Our target is a 3'-5' exonuclease from Betaproteobacteria, or possibly one domain of it. The site has two parts: an exposed beta strand, whose backbone is available for hydrogen bonding, and a largely helical patch beside it.

Here is the target sequence: MPKTIIFDTETTGKNEPKIIEAAWLELASIKPFEITDGFCERYNPGKPIELGALATHHILDEELADCKPTSEFKLPSDTEYIIGHNVDYDWNVSGNPNVKRICTLALSRKVWTNLDSYSQSALLYHLDRENAREQLKHAHSALADVGICAVILENICHSLNIESIEQLWTTSEAARIPTVMPFGKHKGLPLSEVPSDYKNWLLGTGDLDSYLRKALEL

And here is our starting point, an 87-residue minibinder: MVKSEYDEKEKKLTIDAILKAPSGEEIKVHIVRIKGKESTLKLVFFNGRVFIITGSASSIKRMSEMVLDIAEAKGYDVEEAREAVKQ

Structure prediction before any mutation:
Amino acid sequence: MPKTIIFDTETTGKNEPKIIEAAWLELASIKPFEITDGFCERYNPGKPIELGALATHHILDEELADCKPTSEFKLPSDTEYIIGHNVDYDWNVSGNPNVKRICTLALSRKVWTNLDSYSQSALLYHLDRENAREQLKHAHSALADVGICAVILENICHSLNIESIEQLWTTSEAARIPTVMPFGKHKGLPLSEVPSDYKNWLLGTGDLDSYLRKALEL
Amino acid sequence: MVKSEYDEKEKKLTIDAILKAPSGEEIKVHIVRIKGKESTLKLVFFNGRVFIITGSASSIKRMSEMVLDIAEAKGYDVEEAREAVKQ
């Protein structure tokens, strides 16, 4: 199977985010579902951690003082796929490496419709209510979060009868294409019902999400 | 059973532990923490399955603590290993 990692980061926050913790688990096979080796490391971002980020991950600036600079973080060079919950965030803070992206957030919305939340924590409660609370004691550390993502991914693969990484990737790509307007004046409207002049206006913006662009061009 | 050794010359801490559950199932834990160099946490389960986690010495210490918390929640006896990891 092509080199595939389940990947998560913690960062300094919203403004010019820098990685402070990165972790991954290698997905060795999909059927059977097998995780193998892992990685976890902390980095000195060279800038302060924002209060909102700190409140989430509880990693203090002083804990990072002796860590290697964030600039030394790199994915394994043979990586072909990364998997994550809202994976584009981690992809962006990693410098946009040339890898295929699989998004468990998008896949989860395809598998479990009408949930009031699709966060990793909410999905873990949905999938394993009896054990979720204990497991979530370690949430928002990067390694714990990749472990939770692996549980979600395993359930997605089972529910959709996914048997290969290529099938998983194709399914993820399809799940990321919107069918309804995700924001703005026509939010919630099926894209077939959005006025053509509004669609053309959006397509003329230079900052349109590529999956929405694909959906508007259908 | 837990054994630890510190090599002052290489700044290397090695911890070997066997975690036991009431069921009799065992997890073998091998930790190598080297200051300033790549460090590892290796788990060997009773069925022969192996997991290896890599990172800095401080990252491996934190990951070892988390792994021991999870093992304790599953019924393993971890207290001696936890004390060794605190070094």
């Amino acid at each position: 199977m092509p080199k595939t990692i389940i990947f998560d980061t913690e960062t300094t926050g919203k403004n010019e985010p820098k990685i402070i913790e990165a972790a991954w688990l290698e997905l060795a096979s999909i059927k059977p579902f097998e995780i193998t080796d892992g990685f976890c490391e902390r980095y000195n971002p060279g800038k302060p951690i924002e209060l909102g980020a700190l409140a989430t991950h509880h990693i203090l600036d002083e804990e990072l003082a002796d860590c290697k600079p964030t600039s030394e973080f790199k994915l394994p060079s043979d990586t072909e796929y990364i998997i994550g919950h809202n994976v584009d965030y981690d992809w962006n803070v990693s410098g946009n490496p040339n890898v295929k992206r699989i998004c468990t957030l998008a896949l989860s919305r395809k598998v479990w419709t009408n949930l009031d939340s699709y966060s990793q924590s909410a999905l873990l409660y949905h999938l394993d209510r009896e054990n979720a609370r204990e497991q979530l004691k370690h949430a928002h550390s990067a390694l714990a979060d990749v472990g939770i993502c692996a549980v979600i991914l395993e359930n997605i693969c089972h529910s959709l009868n996914i048997e290969s990484i290529e099938q998983l990737w194709t399914t993820s790509e399809a799940a990321r294409i919107p069918t309804v307007m995700p924001f703005g004046k026509h939010k919630g409207l099926p894209l077939s019902e959005v006025p053509s002049d509004y669609k053309n206006w959006l397509l003329g913006t230079g900052d349109l999400d590529s999956y929405l662009r694909k959906a508007l061009e259908l | 059973m837990v054994k630890s050794e510190y090599d002052e010359k290489e700044k290397k801490l090695t911890i070997d532990a066997i975690l036991k559950a009431p069921s009799g199932e065992e997890i073998k834990v091998h930790i190598v923490r080297i200051k300033g160099k790549e460090s590892t946490l290796k788990l060997v389960f009773f069925n022969g399955r192996v997991f290896i986690i890599t990172g800095s010495a401080s990252s491996i210490k934190r990951m070892s603590e988390m792994v021991l918390d999870i093992a304790e929640a599953k019924g393993y006896d971890v207290e001696e290993a936890r004390e060794a990891v605190k070094q």

The binder lays its fifth strand along target G38 and C40, while its first helix runs from target E41 and R42 past L143 and H138 to E134. Every structure and every shift in binding we discuss is calculated by a model, and none is measured. At each step, we make substitutions in the best design so far, the parent sequence, and compare the two.

## Step 1: F51S and R62L

Carrying F51S and R62L, the binder is predicted to be severely impaired in binding relative to the parent sequence. Binder F51 rests against target I35 and T36, whereas serine offers a hydrogen bond to the T36 backbone. On the helix, R62 lies against target R42, which leucine only grazes. Binder I52 gains a hydrogen bond to target D37, but A73 loses target E134. Lost packing may outweigh the new bonds, though we cannot apportion the blame. We keep neither substitution.

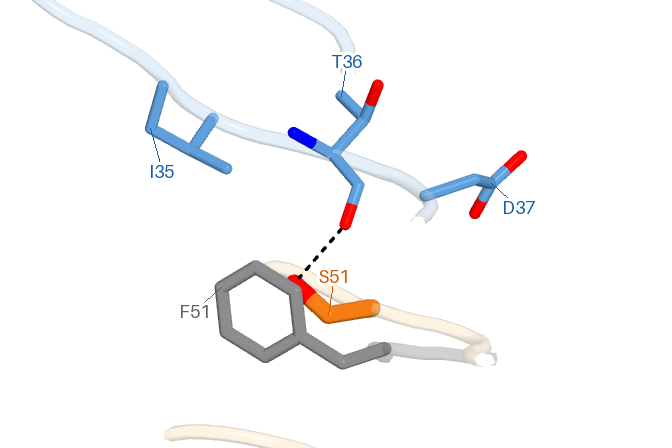
F51S beside target I35, T36 and D37, with the old side chain gray, the new one orange and target residues blue. Throughout, dashed lines are the polar contacts of just the one model drawn; the discussion ignores those that don't recur across predictions.

## Step 2: S59A and R62G

In the model, the S59A and R62G variant engages the target less strongly than the parent sequence does. Alanine touches target C40 but lacks the hydroxyl that bonds to E41, and glycine at 62 makes no lasting contact. Glycine also tends to loosen helices. New contacts from the binder's strand to target D37 and F39 apparently do not compensate, and the parent stands.

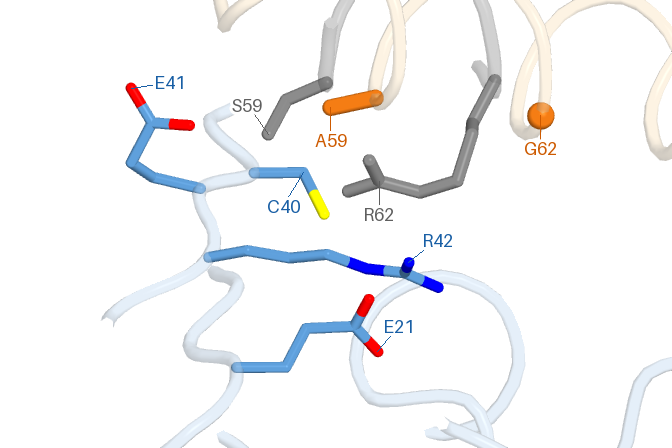
S59A and R62G with target E21, C40, E41 and R42.

## Step 3: G55Y

In silico, G55Y should sharply lower affinity for the target. This glycine sits in the binder's pairing strand, just brushing target C40 and E41. The variant cannot be placed reliably on the target, so we have no new contacts to read. Perhaps there is no room for a ring. Glycine stays.

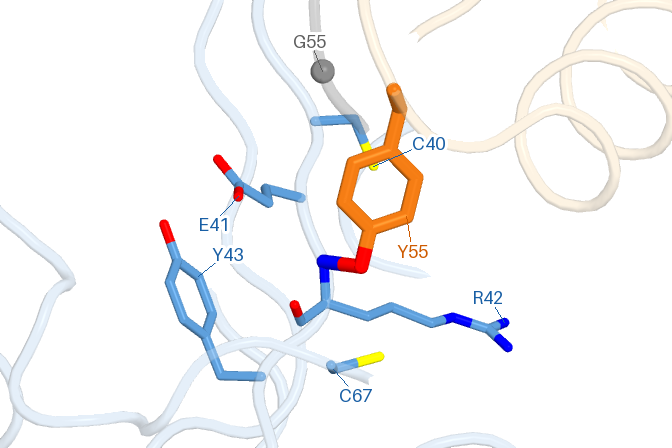
G55Y near target C40, E41, R42 and Y43.

## Step 4: M66I

Introduce M66I and what you get is essentially no shift in predicted binding. From the binder's helix, methionine reaches target H138, L143 and A144, while the shorter, branched isoleucine reaches only H138. Binder F51 also trades target I35 for D37. Methionine's full reach seems dispensable, but with nothing gained we retain it.

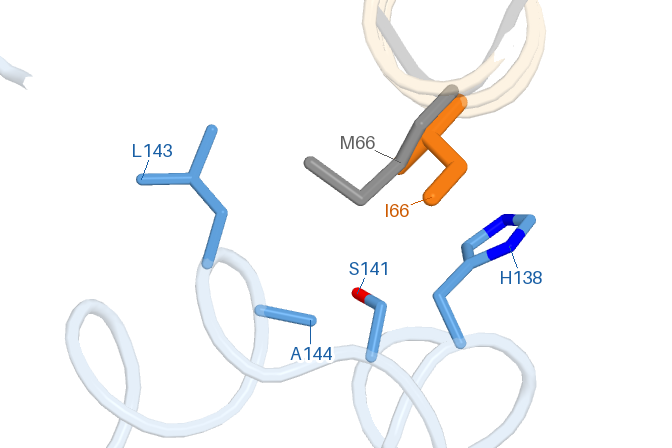
M66I facing target H138, S141, L143 and A144.

## Step 5: I52K and I70L

With I52K and I70L, the binder is improved in modelled binding over the parent sequence. Position 52 keeps its backbone pairing with target G38 and extends it to T36. On the helix, leucine at 70 meets target Q135, where isoleucine has no consistent partner. Binder F51 and I53 also pick up target D37 and F39, respectively. Either substitution could be responsible, and both enter the parent sequence.

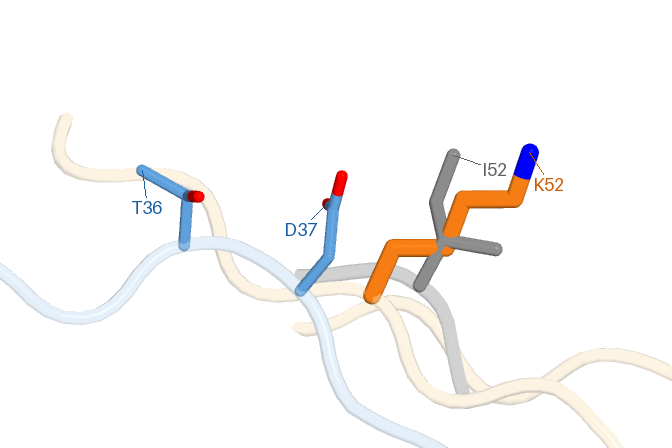
I52K alongside target T36 and D37.

## Step 6: R62Y and D69N

The R62Y and D69N variant is computed to engage the target far less strongly than the parent sequence. Tyrosine contacts target S141 in place of R42. Asparagine still touches target H138 but loses aspartate's hydrogen bond to it, and binder M66 loses H138 too. This suggests a less well seated helix, and we discard the pair.

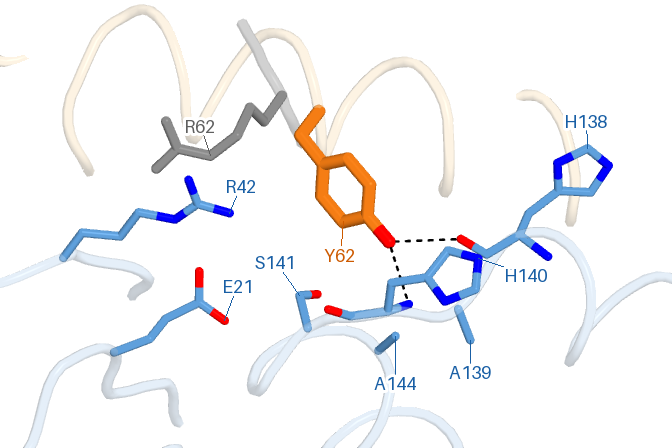
R62Y among target R42, H138, S141 and their neighbours.

## Step 7: K52D and R62W

By calculation, K52D with R62W should greatly reduce affinity. In the parent sequence, K52 pairs with target T36 and G38, and R62 leans on target R42. The variant yields no trustworthy arrangement to compare. Aspartate is a poor strand former and tryptophan is bulky, but those are only possible explanations. The parent is unchanged.

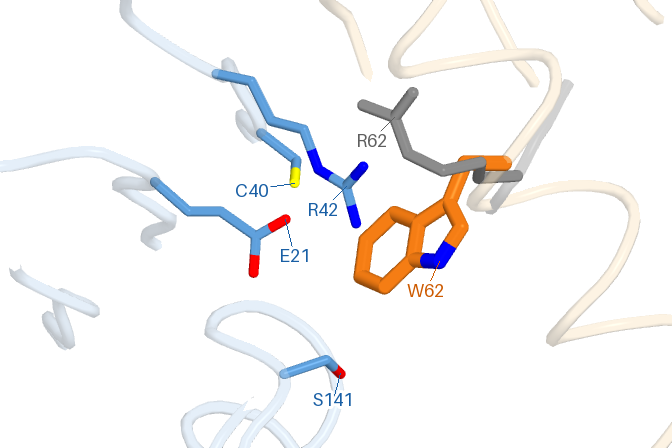
R62W with target E21, C40, R42 and S141.

## Step 8: K52Y and S56Y

Introduce K52Y and S56Y and you get a steep decline in predicted binding. Position 52 keeps its backbone bond to target G38 but loses T36. In the binder's loop, tyrosine at 56 lies against target E41 and K68, preserving the backbone bond to E41 but giving up serine's side-chain bond. Binder M66 also loses target L143. Added bulk seems a poor exchange for those hydrogen bonds, so neither substitution goes forward.

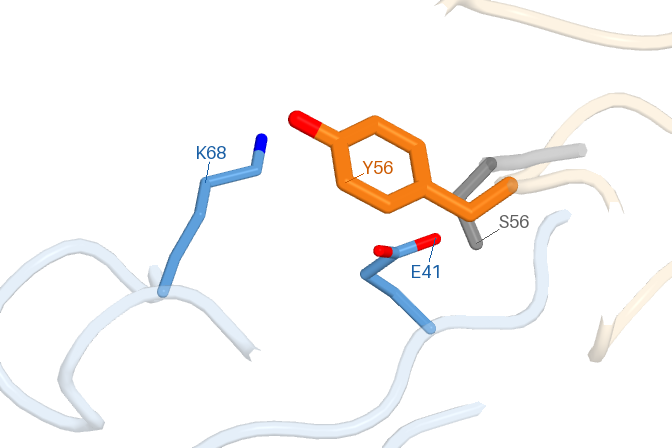
S56Y next to target E41 and K68.

## Step 9: F51L

Carrying F51L, the binder is predicted to bind better than the parent sequence. In the current parent, this strand phenylalanine touches target L25, I35, T36 and D37, while leucine touches only D37. So the contacts do not explain the gain, although a smaller hydrophobic side chain might fit more comfortably. We carry L51 forward.

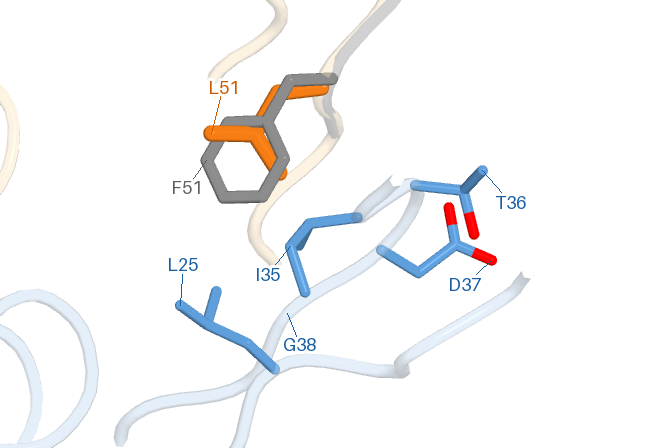
F51L with target L25, I35, T36, D37 and G38.

## Step 10: S59K and M63N

The S59K and M63N variant is expected to engage the target much more weakly than the parent sequence. On the parent's helix, S59 hydrogen bonds to target E41, and M63 meets target L143. The model finds no dependable placement for the variant. Lysine may be too long despite its complementary charge, or polar asparagine may be ill suited beside a leucine. We keep the parent.

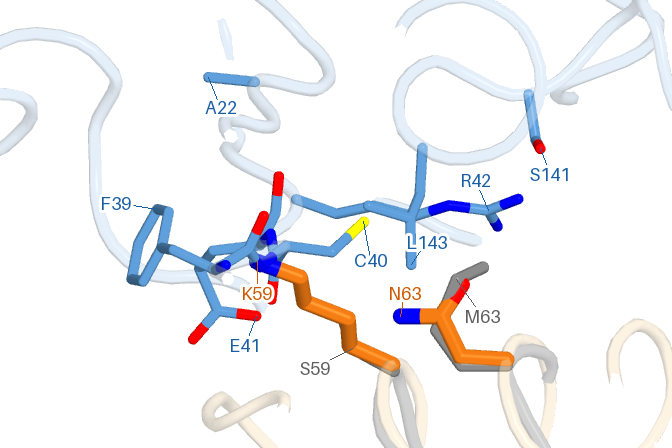
S59K and M63N, laid onto the earlier design's pose, near target C40, E41 and L143.

## Step 11: F46P and M63A

In silico, F46P with M63A should raise affinity for the target. Neither residue at loop position 46 holds a stable target contact, and alanine at 63 only skims target C40 and L143, giving up methionine's packing. What appears is a hydrogen bond from binder R49 to the backbone of target F33. Proline may reshape the loop leading to R49, or alanine may relieve crowding. We cannot separate them, and both join the parent sequence.

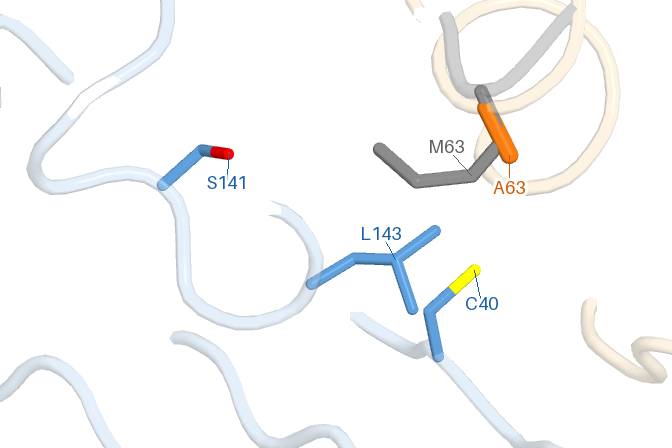
M63A opposite target C40, S141 and L143.

## Step 12: I53V

Make the substitution I53V and you get no appreciable shift in computed binding. Valine keeps the contacts with target G38 and F39 but falls short of L143. Both residues are beta-branched and suit a strand, which may matter more than that extra reach. We stay with isoleucine.

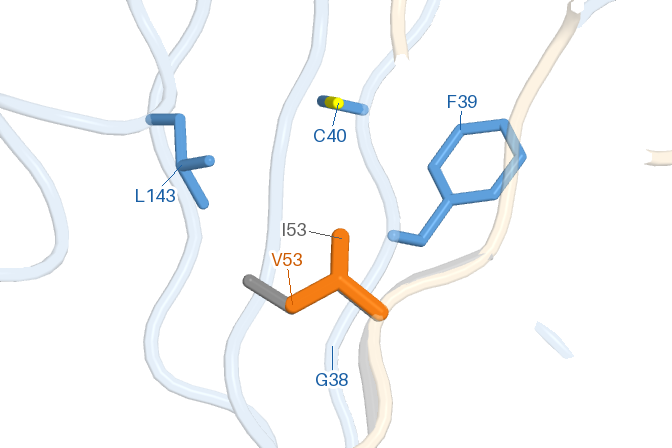
I53V beside target G38, F39, C40 and L143.

## Step 13: K52E and S59W

Bearing K52E and S59W, the binder is greatly impaired in modelled binding against the parent sequence. Glutamate brings a negative charge close to target D37, also negative, and the backbone bond to T36 disappears. Tryptophan spreads over target E21, C40, E41 and R42, but E41 loses its hydrogen bonds to binder S59 and the S56 backbone. Repulsion and crowding could both contribute, and we drop the pair.

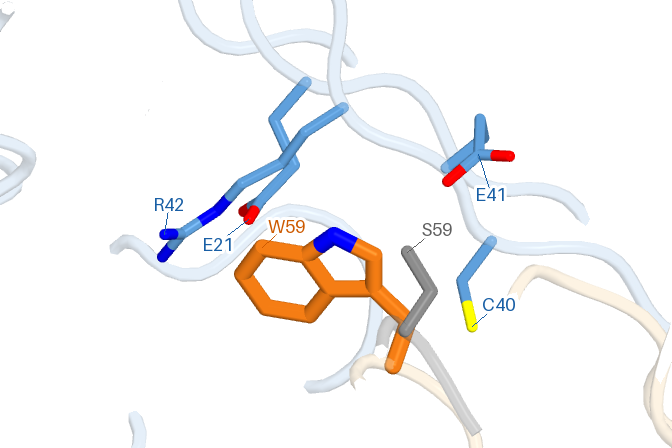
S59W with target E21, C40, E41 and R42.

## Step 14: R49N

The R49N variant is predicted to engage the target about as strongly as the parent sequence. From the binder's strand, arginine bonds to the target F33 backbone and lies along E34, whereas asparagine scarcely reaches E34. That cautions us against crediting the F33 bond for the gain in step 11. Arginine remains.

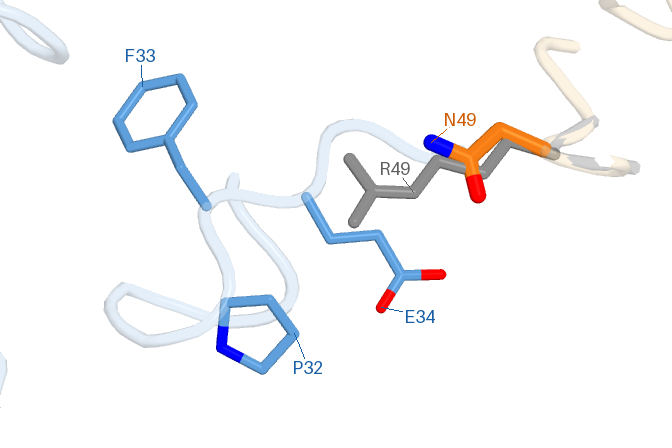
R49N near target P32, F33 and E34.

## Step 15: D69S

By calculation, D69S should leave affinity about where it is. On the binder's helix, serine gives up aspartate's packing against target H138 but still hydrogen bonds to it. The bond may therefore matter more than the charge, which would fit its loss in step 6. We retain aspartate.

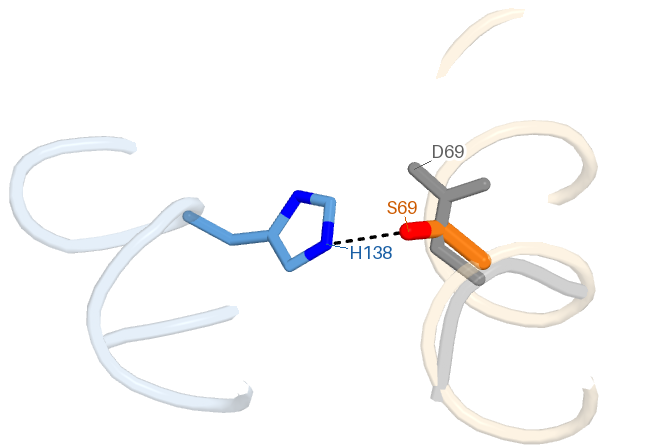
D69S facing target H138.

## What this target wants

The best design overall carries F46P, F51L, I52K, M63A and I70L. It is predicted to bind far better than the start, and its interface is modelled with confidence.

Here is its sequence: MVKSEYDEKEKKLTIDAILKAPSGEEIKVHIVRIKGKESTLKLVFPNGRVLKITGSASSIKRASEMVLDLAEAKGYDVEEAREAVKQ

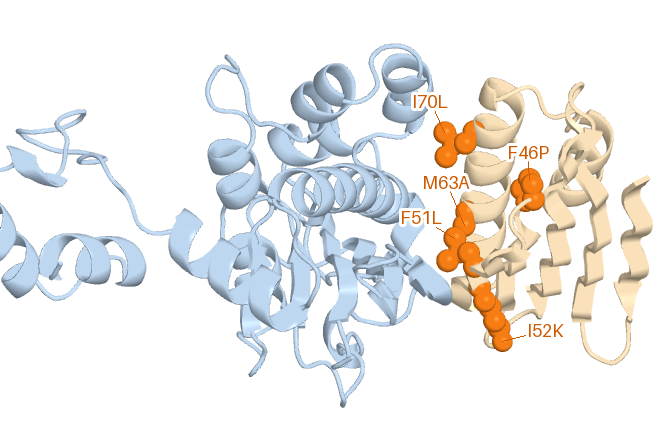
The final complex, with the target pale blue, the binder pale orange and the side chains that differ from the start as orange spheres.

The predictions favor a binder strand that pairs, through the backbones of K52 and T54, with target T36, G38 and C40. Around that pairing, they favor leucine at 51, isoleucine or valine at 53, and glycine at 55. The small serines at 56 and 59 supply hydrogen bonds to target E41.

Along the binder's helix, they favor hydrophobic side chains at 66 and 70, against target H138 and Q135, and a hydrogen-bonding partner for H138 at 69. Alanine at 63 with proline at 46 is supported only as a pair, as is lysine at 52 with leucine at 70. Arginine at 62 looks worth keeping despite the like charge of target R42: every variant replacing it fares worse, although each carries a second substitution.

With the same caution about pairs, the predictions argue against acidic residues at 52 and, above all, against large side chains at 55, 56 and 59, where the binder turns from strand to helix beside target E41.